Antibody replacements against a DUF7718 domain-containing protein

This site on a DUF7718 domain-containing protein mixes nonpolar side chains with acidic and basic ones across its strands and loops. An antibody must cover that surface while paying as little as possible for taking water away from the charges. None of these binders has been made or assayed; structures and outcomes alike are computed.

Target sequence: MRITKERIWVHKNEVLDSIEVLEGNKIQFFSYTYKVLSEGSWVPLVRFDNWEIGPHFDKYDENGSLLEQKPCPKKSLKQVAGLVKEFRKNLLTMDISAL

Starting antibody Fv: VH: EVQLVESGGGLVQPGGSLRLSCAASGFTSNYYVTNWVRQAPGKGLEWVGEIIVLGDSDTTHYAESVKGRFTISRDDSKNSLYLQMNSLKTEDTAVYYCARQDFDPHDSFSEESQQFPWGQGTTVTVSS VL: DIVMTQTPLSLSVTPGQPASISCKSSQSLQYSENFQALNWVLQKPGQSPQRLIYEASNRDSGVPDRFSGSGSGTDFTLKISRVEAEDVGVYYCMQTLDLLTFGQGTKLEIK

Backbone model:
């Protein structure tokens, strides 16, 4: 079983961080977290993951408090990167479950 | 400070059994991989097996040379992993190490997730 | 399994001189655009192994800057710019892409 990490820069001071746990060629667990750099710290705003429960997303306020958690269809890292790059300023206010 | 301490090594006859422990302290993650690695006298490092802990679930894999004879298990109440070694052979004589890598699904680049500590090792001698 | 091949297996170096150790893997260790699952481990005499380098080129905390790692894909190198007496021991390359495997080790001695 393989554990892999990735950091994708979606904009200056904005990253999509990835961790994936693979069994063979199949991703068993994933976590894709969109973060912004604020006052020297990376602040998570949105996370897509299947840790502990099925595929879902989490939204956080600018202080790191959980605002929303909803089930969503499983998404690949490429899909999430596309969503974040296209909708980064609007991502927190969008209904991500509809995408 | 994170630390791993192996114990339970000793002298055993061929065909015997022994249980090694790997006690962990200072770790904060419920998501980690621990490898058992051995070193025969005067030889290099040889992977024995792994346990991958993902919260409440775990998965184990073993080297072909030990598969069916060795079993890795965990006891969360003691922050410990065990290597149960059965049907021991003289070629199992080695120093046994545990080495652990943690990961955090919320911060994959934390300093804790970049560490890969090894224990000090415990010696197993299989001899008549 | 991923086979790791180190050269040389033994190295005798005059203090202050450079040293170089090669490691080749049977398959690519690159798992993403910028990341390699290649590590260097040192076992000093009478001690347990300790990691020196992770992701091919990143030094662990406390590792002197005279140690440097480089390479990608299947070819990796560990260099010591000026060998010191405390550097003696056995150096292993170790891959973490799949089930853990090691090179044969390179014994570094002071001449």
């Amino acid at each position: 079983m393989r554990i892999t990490k990735e950091r994708i820069w979606v904009h200056k001071n904005e990253v999509l961080d990835s961790i994936e746990v693979l069994e063979g060629n199949k991703i068993q667990f994933f976590s894709y977290t969109y973060k912004v750099l604020s006052e020297g710290s990376w602040v998570p705003l949105v996370r897509f993951d299947n840790w502990e429960i099925g595929p879902h997303f989490d939204k956080y306020d600018e202080n790191g408090s959980l605002l929303e958690q909803k089930p969503c269809p499983k998404k690949s890292l490429k899909q999430v990167a596309g969503l974040v790059k296209e909708f980064r300023k609007n991502l927190l206010t969008m209904d991500i479950s509809a995408l | 400070e994170v630390q791993l301490v192996e114990s339970g090594g000793g002298l055993v006859q061929p065909g015997g059994s022994l249980r090694l422990s790997c006690a962990a302290s200072g770790f904060t993650s419920n998501y980690y991989v621990t490898n058992w690695v051995r070193q025969a006298p005067g030889k290099g490092l040889e992977w024995v097996g792994e346990i991958i802990v993902l919260g409440d679930s775990d998965t184990t894999h073993y080297a072909e040379s030990v598969k069916g004879r060795f079993t890795i298990s965990r006891d969360d109440s003691k922050n410990s992993l065990y290597l149960q070694m059965n049907s021991l052979k003289t070629e199992d004589t080695a120093v046994y190490y545990c080495a652990r890598q943690d990961f955090d699904p919320h911060d994959s680049f934390s300093e804790e997730s970049q560490q890969f500590p090894w224990g000090q090792g415990t010696t197993v001698t299989v001899s008549s | 399994d991923i086979v790791m091949t180190q050269t040389p297996l033994s190295l005798s170096v005059t203090p202050g001189q450079p040293a170089s150790i090669s490691c080749k893997s049977s398959q690519s260790l690159q798992y993403s655009e910028n990341f390699q699952a290649l590590n260097w481990v040192l076992q000093k005499p009478g001690q347990s192994p300790q990691r020196l380098i992770y992701e091919a080129s990143n030094r662990d905390s406390g590792v002197p800057d005279r140690f440097s790692g480089s390479g990608s894909g299947t070819d990796f190198t560990l260099k010591i710019s000026r060998v010191e007496a405390e550097d003696v021991g056995v150096y292993y390359c170790m891959q973490t892409l799949d089930l853990l495997t090691f090179g044969q080790g390179t014994k570094l001695e002071i001449k």

Numbering is sequential along each chain. Antibody residues are marked heavy-chain or light-chain, and the residues they contact belong to the target. Each mutant is made from and compared with the baseline, the best design so far.

1. Q: Heavy-chain Phe109 rests against target Glu6, Arg7 and Asp17, while light-chain Glu33 lies near the like-charged Glu6. How do Phe109Tyr and Glu33Arg rate as a modification to binding? A: Harmful, by prediction, so the baseline stays. No reliable pose emerges, leaving the loss unexplained.

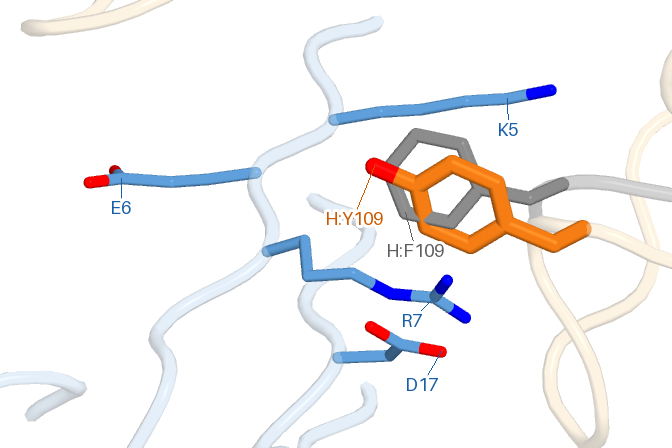
Heavy-chain Phe109Tyr, with the old side chain gray, the new one orange, and target Lys5, Glu6, Arg7 and Asp17 blue. These views use one predicted model apiece and draw its polar contacts as dashes; the text counts only contacts that most of the models share.

2. Q: Heavy-chain Glu50 has no consistent target contact. Is Glu50Phe enhancing, neutral or detrimental to affinity? A: Neutral, as computed, and it is not kept. The ring only grazes Met1, probably burying too little surface to matter.

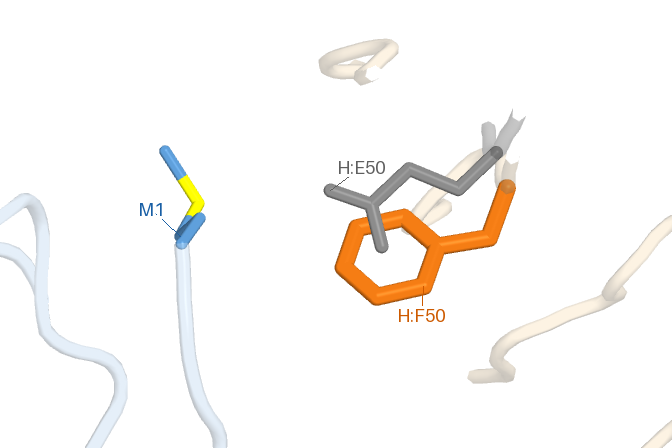
Heavy-chain Glu50Phe with target Met1.

3. Q: Heavy-chain Phe103 lies against Ile3 and Ile19, and light-chain Leu97 against Arg2. Are Phe103Met and Leu97Lys deleterious to binding? A: No, the pair is predicted to be neutral, and the baseline stands. Methionine keeps both isoleucine contacts, suggesting that another sizeable nonpolar side chain can serve here. The lysine hardly reaches Arg2.

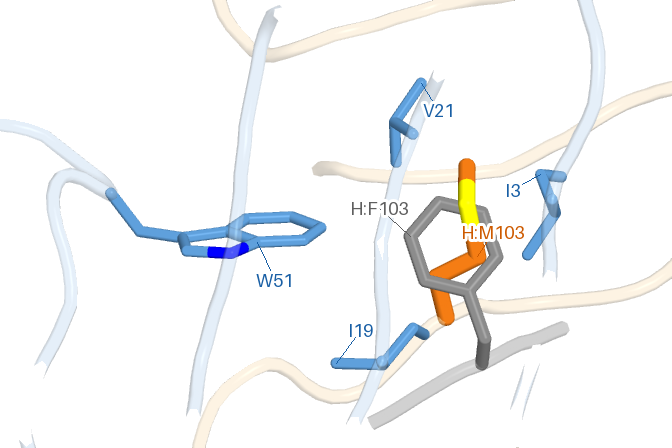
Heavy-chain Phe103Met with target Ile3, Ile19, Val21 and Trp51.

4. Q: Heavy-chain Val33 brushes Ile3, light-chain Glu33 sits near Glu6, and light-chain Leu99 has no lasting contact. Rate Val33Asn, Glu33Phe and Leu99Phe together. A: They are predicted to harm binding and are dropped. Without a dependable pose, contacts cannot show why.

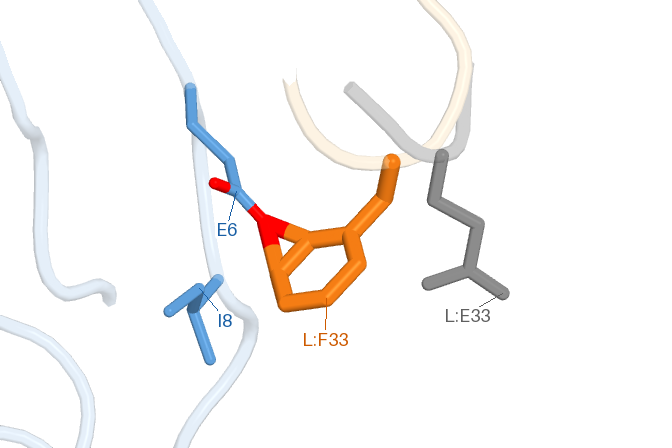
Light-chain Glu33Phe with target Glu6 and Ile8.

5. Q: Heavy-chain Phe109 covers Glu6, Arg7 and Asp17, heavy-chain Ser113 skims Lys5, and light-chain Leu97 meets Arg2. Classify the effect of Phe109Lys, Ser113Pro and Leu97Arg on affinity. A: Detrimental, as modelled, so the baseline holds. The pose is uncertain; losing the ring, constraining the loop or placing arginine beside target Arg2 could each contribute.

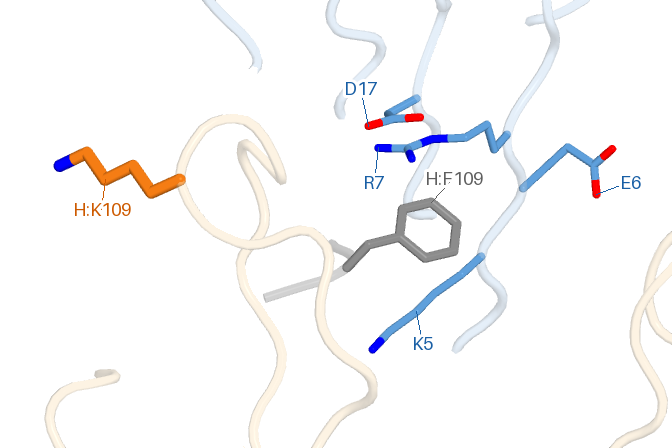
Heavy-chain Phe109Lys, laid onto the earlier design's pose, with target Lys5, Glu6, Arg7 and Asp17.

6. Q: Heavy-chain Ser108, in CDR-H3, touches Lys5 and Ile19 and makes a backbone hydrogen bond to Lys5; light-chain Leu99 has no regular partner. Are Ser108Pro and Leu99Phe deleterious? A: No; they are predicted to be advantageous, and this mutant becomes the baseline. Proline keeps serine's contacts and adds Asp17, the phenylalanine brushes Met1, and light-chain Phe35 gains Arg7. Proline may stiffen the loop in a suitable shape, though its share of the gain is not isolated.

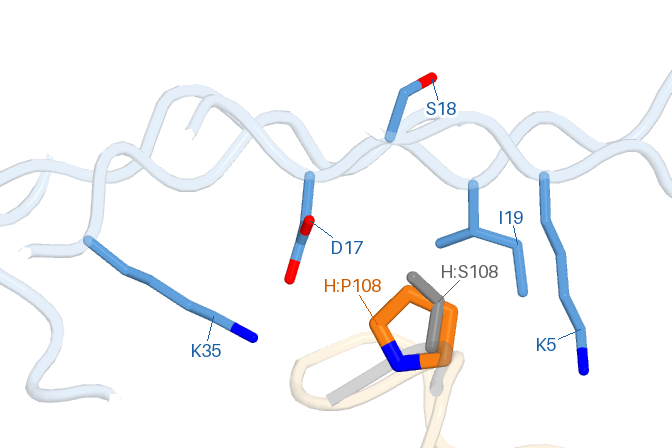
Heavy-chain Ser108Pro with target Lys5, Asp17 and Ile19.

7. Q: Heavy-chain Pro105 leans on Trp51 and makes a backbone hydrogen bond to target Ser31. Rate Pro105Met as a modification to binding. A: Neutral, by prediction, so proline stays. Methionine preserves both interactions and reaches Ile19, but its flexibility may offset the extra packing.

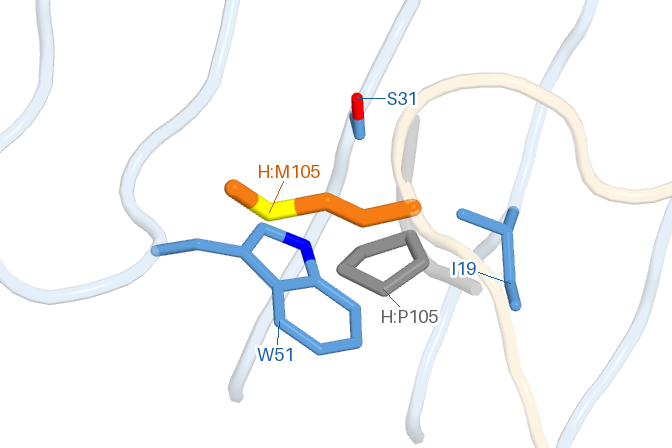
Heavy-chain Pro105Met with target Ile19, Ser31 and Trp51.

8. Q: Heavy-chain His106 contacts Arg47; heavy-chain Pro108 meets Lys5, Asp17 and Ile19; light-chain Tyr31 covers Thr4 and Lys5. Classify the effect of His106Trp, Pro108Trp and Tyr31Asp. A: Strongly detrimental to computed affinity, and none is kept. No trustworthy pose results, although two bulky tryptophans might well crowd CDR-H3.

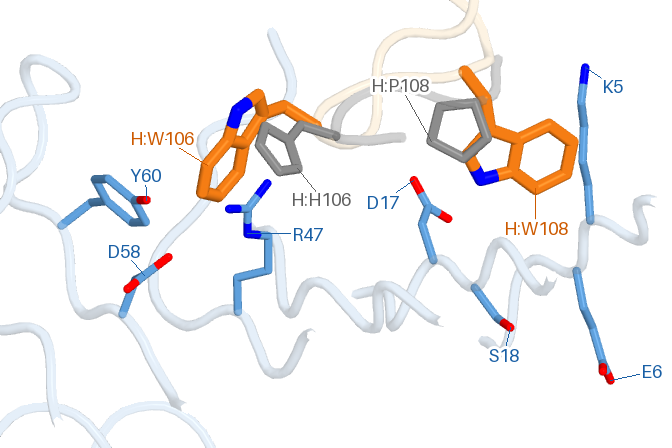
Heavy-chain Pro108Trp and His106Trp with target residues including Lys5, Asp17 and Arg47.

9. Q: Heavy-chain Tyr31 rests on Trp51 and hydrogen-bonds to Glu52, heavy-chain Asp58 has no stable contact, and light-chain Tyr31 covers Thr4 and Lys5. Are heavy-chain Tyr31Leu and Asp58Ser with light-chain Tyr31Gln deleterious? A: No; the predicted advantage is large, and all three enter the baseline. Leucine gives up the hydrogen bond but nestles among Ile3, Val21 and Trp51, plausibly a better match for this nonpolar patch. The serine just reaches Met1, and the glutamine grazes Thr4. Target Lys5 gains a hydrogen bond from heavy-chain Gln114 and packs against light-chain Phe35 instead of heavy-chain Pro108. Credit belongs to the combination.

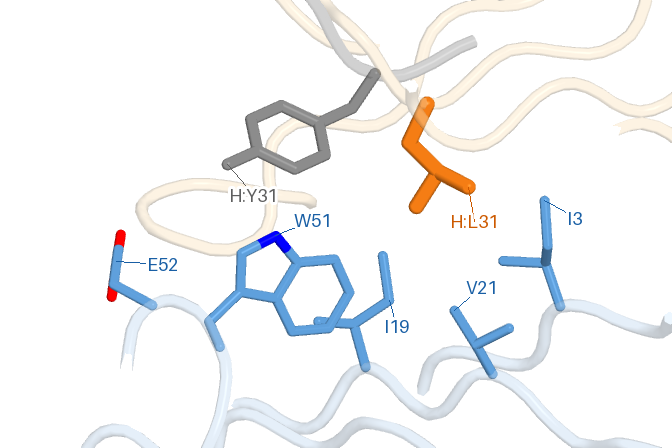
Heavy-chain Tyr31Leu with target Ile3, Val21, Trp51 and Glu52.

10. Q: Light-chain Phe35, in CDR-L1, now lies against Lys5. Rate Phe35Ile as a modification to binding. A: Beneficial, as computed, and it is carried forward. Isoleucine only skims Arg7, but heavy-chain Pro108 regains its packing against Lys5 and heavy-chain His106 gains Trp51. The smaller side chain may give CDR-H3 room to settle.

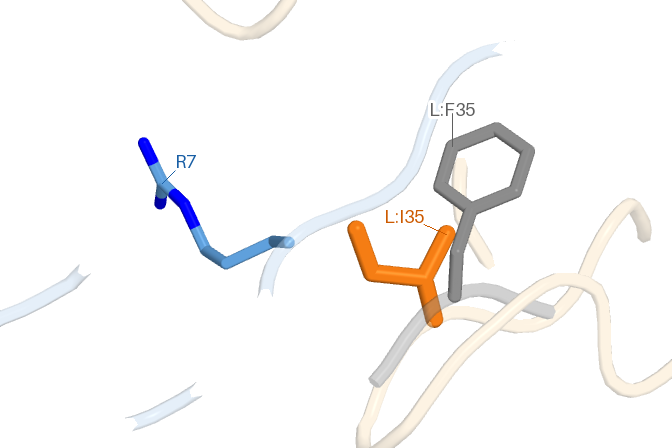
Light-chain Phe35Ile with target Arg7, the earlier binder laid onto the mutant's pose.

11. Q: Heavy-chain Ile52 touches Met1 and Ile3, while heavy-chain Asp56 has no persistent contact. Are Ile52Leu and Asp56Asn enhancing, neutral or detrimental? A: Detrimental to predicted affinity, so the baseline stays. Leucine adds Arg2, and asparagine still finds no partner. Target Trp51 trades heavy-chain Leu31 and Pro105 for heavy-chain Asn30 and Leu54, possibly a poorer arrangement.

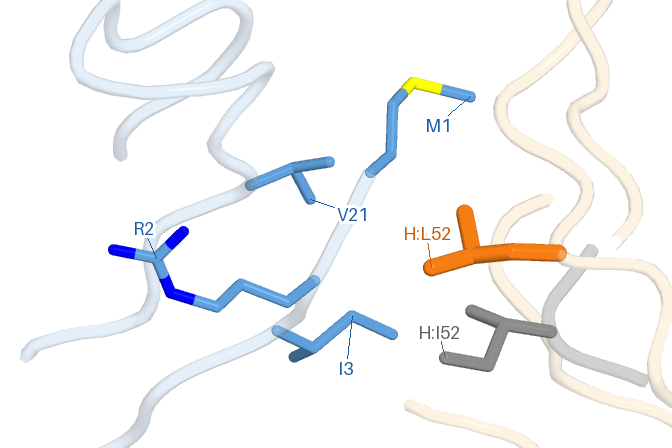
Heavy-chain Ile52Leu with target Met1, Arg2, Ile3 and Val21.

12. Q: Heavy-chain Ile52 meets Met1 and Ile3; heavy-chain Phe109 spans Lys5, Glu6, Arg7 and Asp17; light-chain Ser32 touches Glu6. Are Ile52Phe, Phe109Asp and Ser32Asn deleterious? A: Yes, severely so by prediction, and they are dropped. The pose is unresolved. One possible cause is replacing a broad ring with a negative charge near two target acids.

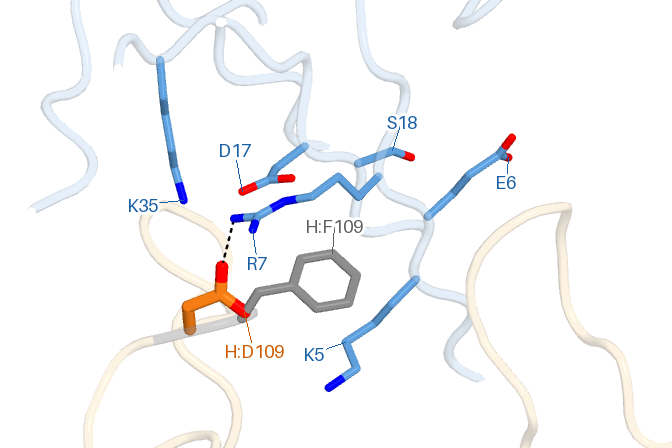
Heavy-chain Phe109Asp with target Lys5, Glu6, Arg7 and Asp17.

13. Q: Light-chain Ser32 sits against Glu6. Rate Ser32Glu as a modification to binding. A: Harmful, as modelled, so serine remains. Glutamate still touches Glu6 but brings a like charge close to it, making repulsion the likely cause. Heavy-chain Pro108 also loses Asp17.

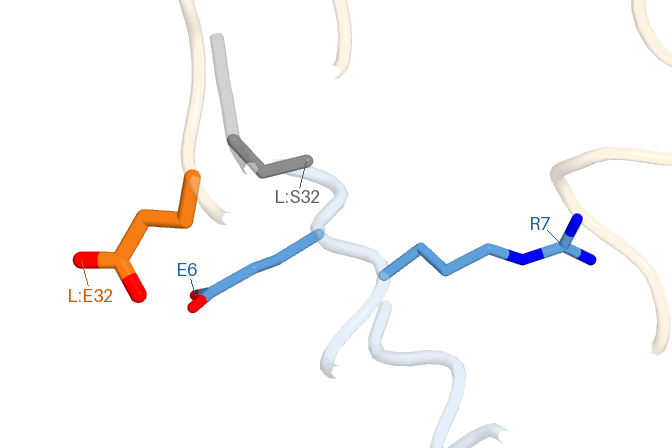
Light-chain Ser32Glu with target Glu6 and Arg7.

14. Q: Heavy-chain Ser57 brushes Met1, and heavy-chain Phe103 presses against Ile3, Lys5 and Ile19. Classify the effect of Ser57Thr and Phe103Gly. A: Strongly detrimental to predicted affinity, and neither is kept. Threonine makes no lasting contact, glycine scarcely reaches the ring's former partners, and the pose shifts. A gap left by the ring is the likeliest explanation, although the replacements are not separated.

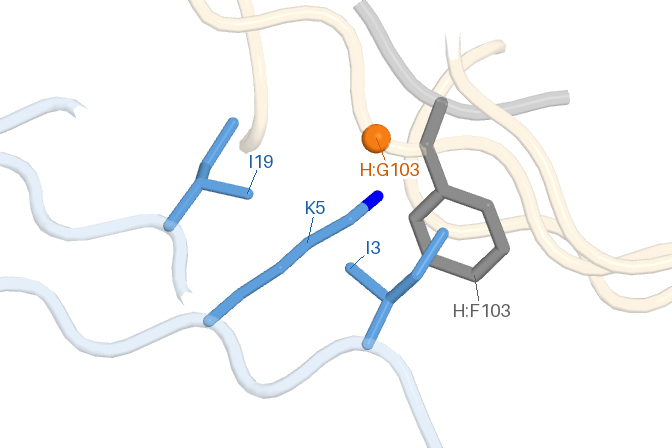
Heavy-chain Phe103Gly with target Ile3, Lys5 and Ile19.

15. Q: Heavy-chain Phe109 lies across Lys5, Glu6, Arg7 and Asp17, while light-chain Gln31 now grazes Lys5. Are Phe109Trp and Gln31Tyr deleterious? A: Yes, the computed loss is large, and the baseline stands. Tryptophan keeps all four partners, and tyrosine covers Thr4 and Lys5, hydrogen-bonding to the latter's backbone. However, heavy-chain His106 loses a hydrogen bond to target Ser31, and heavy-chain Pro108 loses its packing against Lys5. The added bulk may unseat CDR-H3.

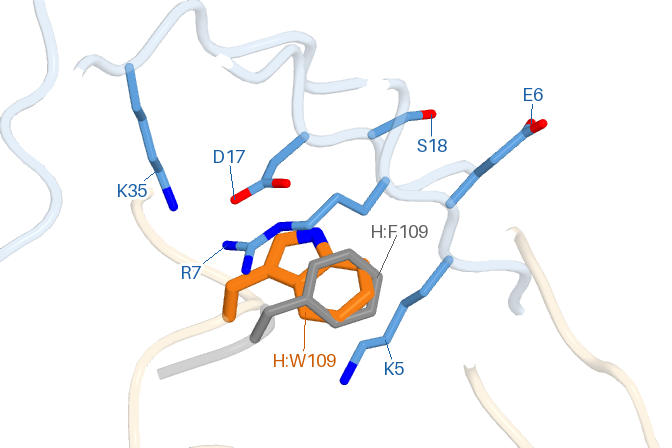
Heavy-chain Phe109Trp with target Lys5, Glu6, Arg7 and Asp17.

16. Q: Heavy-chain Phe109 has those same four partners, and heavy-chain Gln114 hydrogen-bonds to Lys5. Rate Phe109Asn with Gln114Glu. A: Very harmful to predicted binding, so both are dropped. Glutamate forms a salt bridge with Lys5, but asparagine leaves the ring's site and merely brushes Trp42, while heavy-chain Asp107 loses its salt bridge with Lys35. These losses probably outweigh the new ion pair.

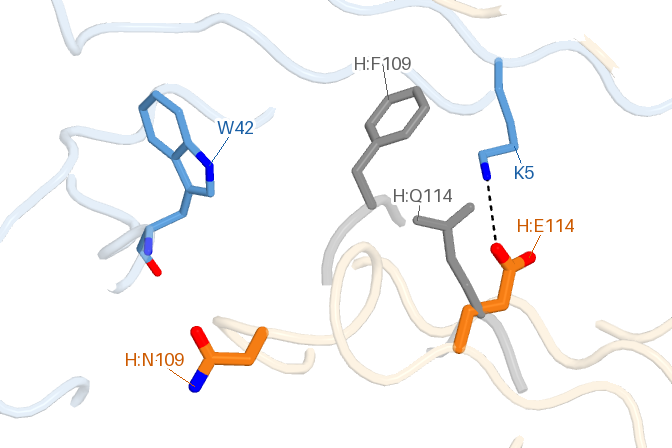
Heavy-chain Phe109Asn and Gln114Glu with target Lys5 and Trp42, the earlier binder laid onto the mutant's pose.

The best design is mutant 10, which has a confidently modelled interface and is predicted to bind far better than the start. It carries heavy-chain Tyr31Leu, Asp58Ser and Ser108Pro with light-chain Tyr31Gln, Phe35Ile and Leu99Phe.

Final antibody Fv: VH: EVQLVESGGGLVQPGGSLRLSCAASGFTSNLYVTNWVRQAPGKGLEWVGEIIVLGDSSTTHYAESVKGRFTISRDDSKNSLYLQMNSLKTEDTAVYYCARQDFDPHDPFSEESQQFPWGQGTTVTVSS VL: DIVMTQTPLSLSVTPGQPASISCKSSQSLQQSENIQALNWVLQKPGQSPQRLIYEASNRDSGVPDRFSGSGSGTDFTLKISRVEAEDVGVYYCMQTLDFLTFGQGTKLEIK

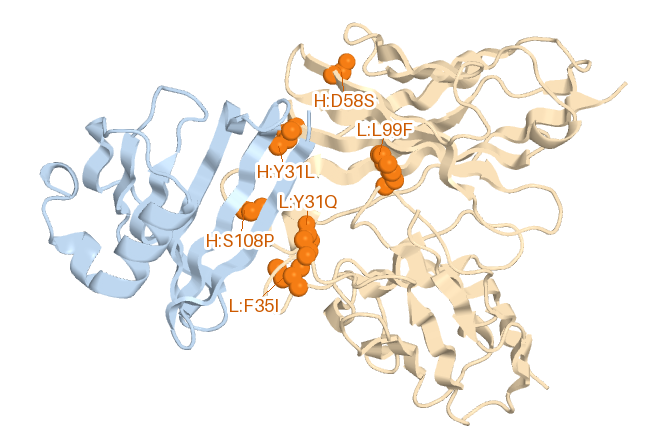
The final complex, with the target pale blue, the binder pale orange and side chains that differ from the start as orange spheres.

The predictions favor an interface carried by the heavy chain. Nonpolar heavy-chain Leu31, Ile52, Leu54 and Phe103 cover target Met1, Ile3, Ile19, Val21, Phe29 and Trp51. Heavy-chain position 103 appears to need bulk, from phenylalanine or methionine, and position 105 accepts proline or methionine.

Over the charged residues, the favored arrangement has heavy-chain Pro108 and Phe109, supported by hydrogen bonds from heavy-chain His106 and Gln114 and the salt bridge from heavy-chain Asp107. Every mutant replacing heavy-chain Phe109 fares worse, though each also carries other replacements. Beside this loop, the predictions prefer modest side chains: light-chain Gln31, Ser32 and Ile35.

They argue against an acid at light-chain position 32 beside target Glu6 and, less directly, against emptying heavy-chain position 103 or crowding CDR-H3 with larger rings. Extra contacts seem to help little when they disturb how that loop sits on the target.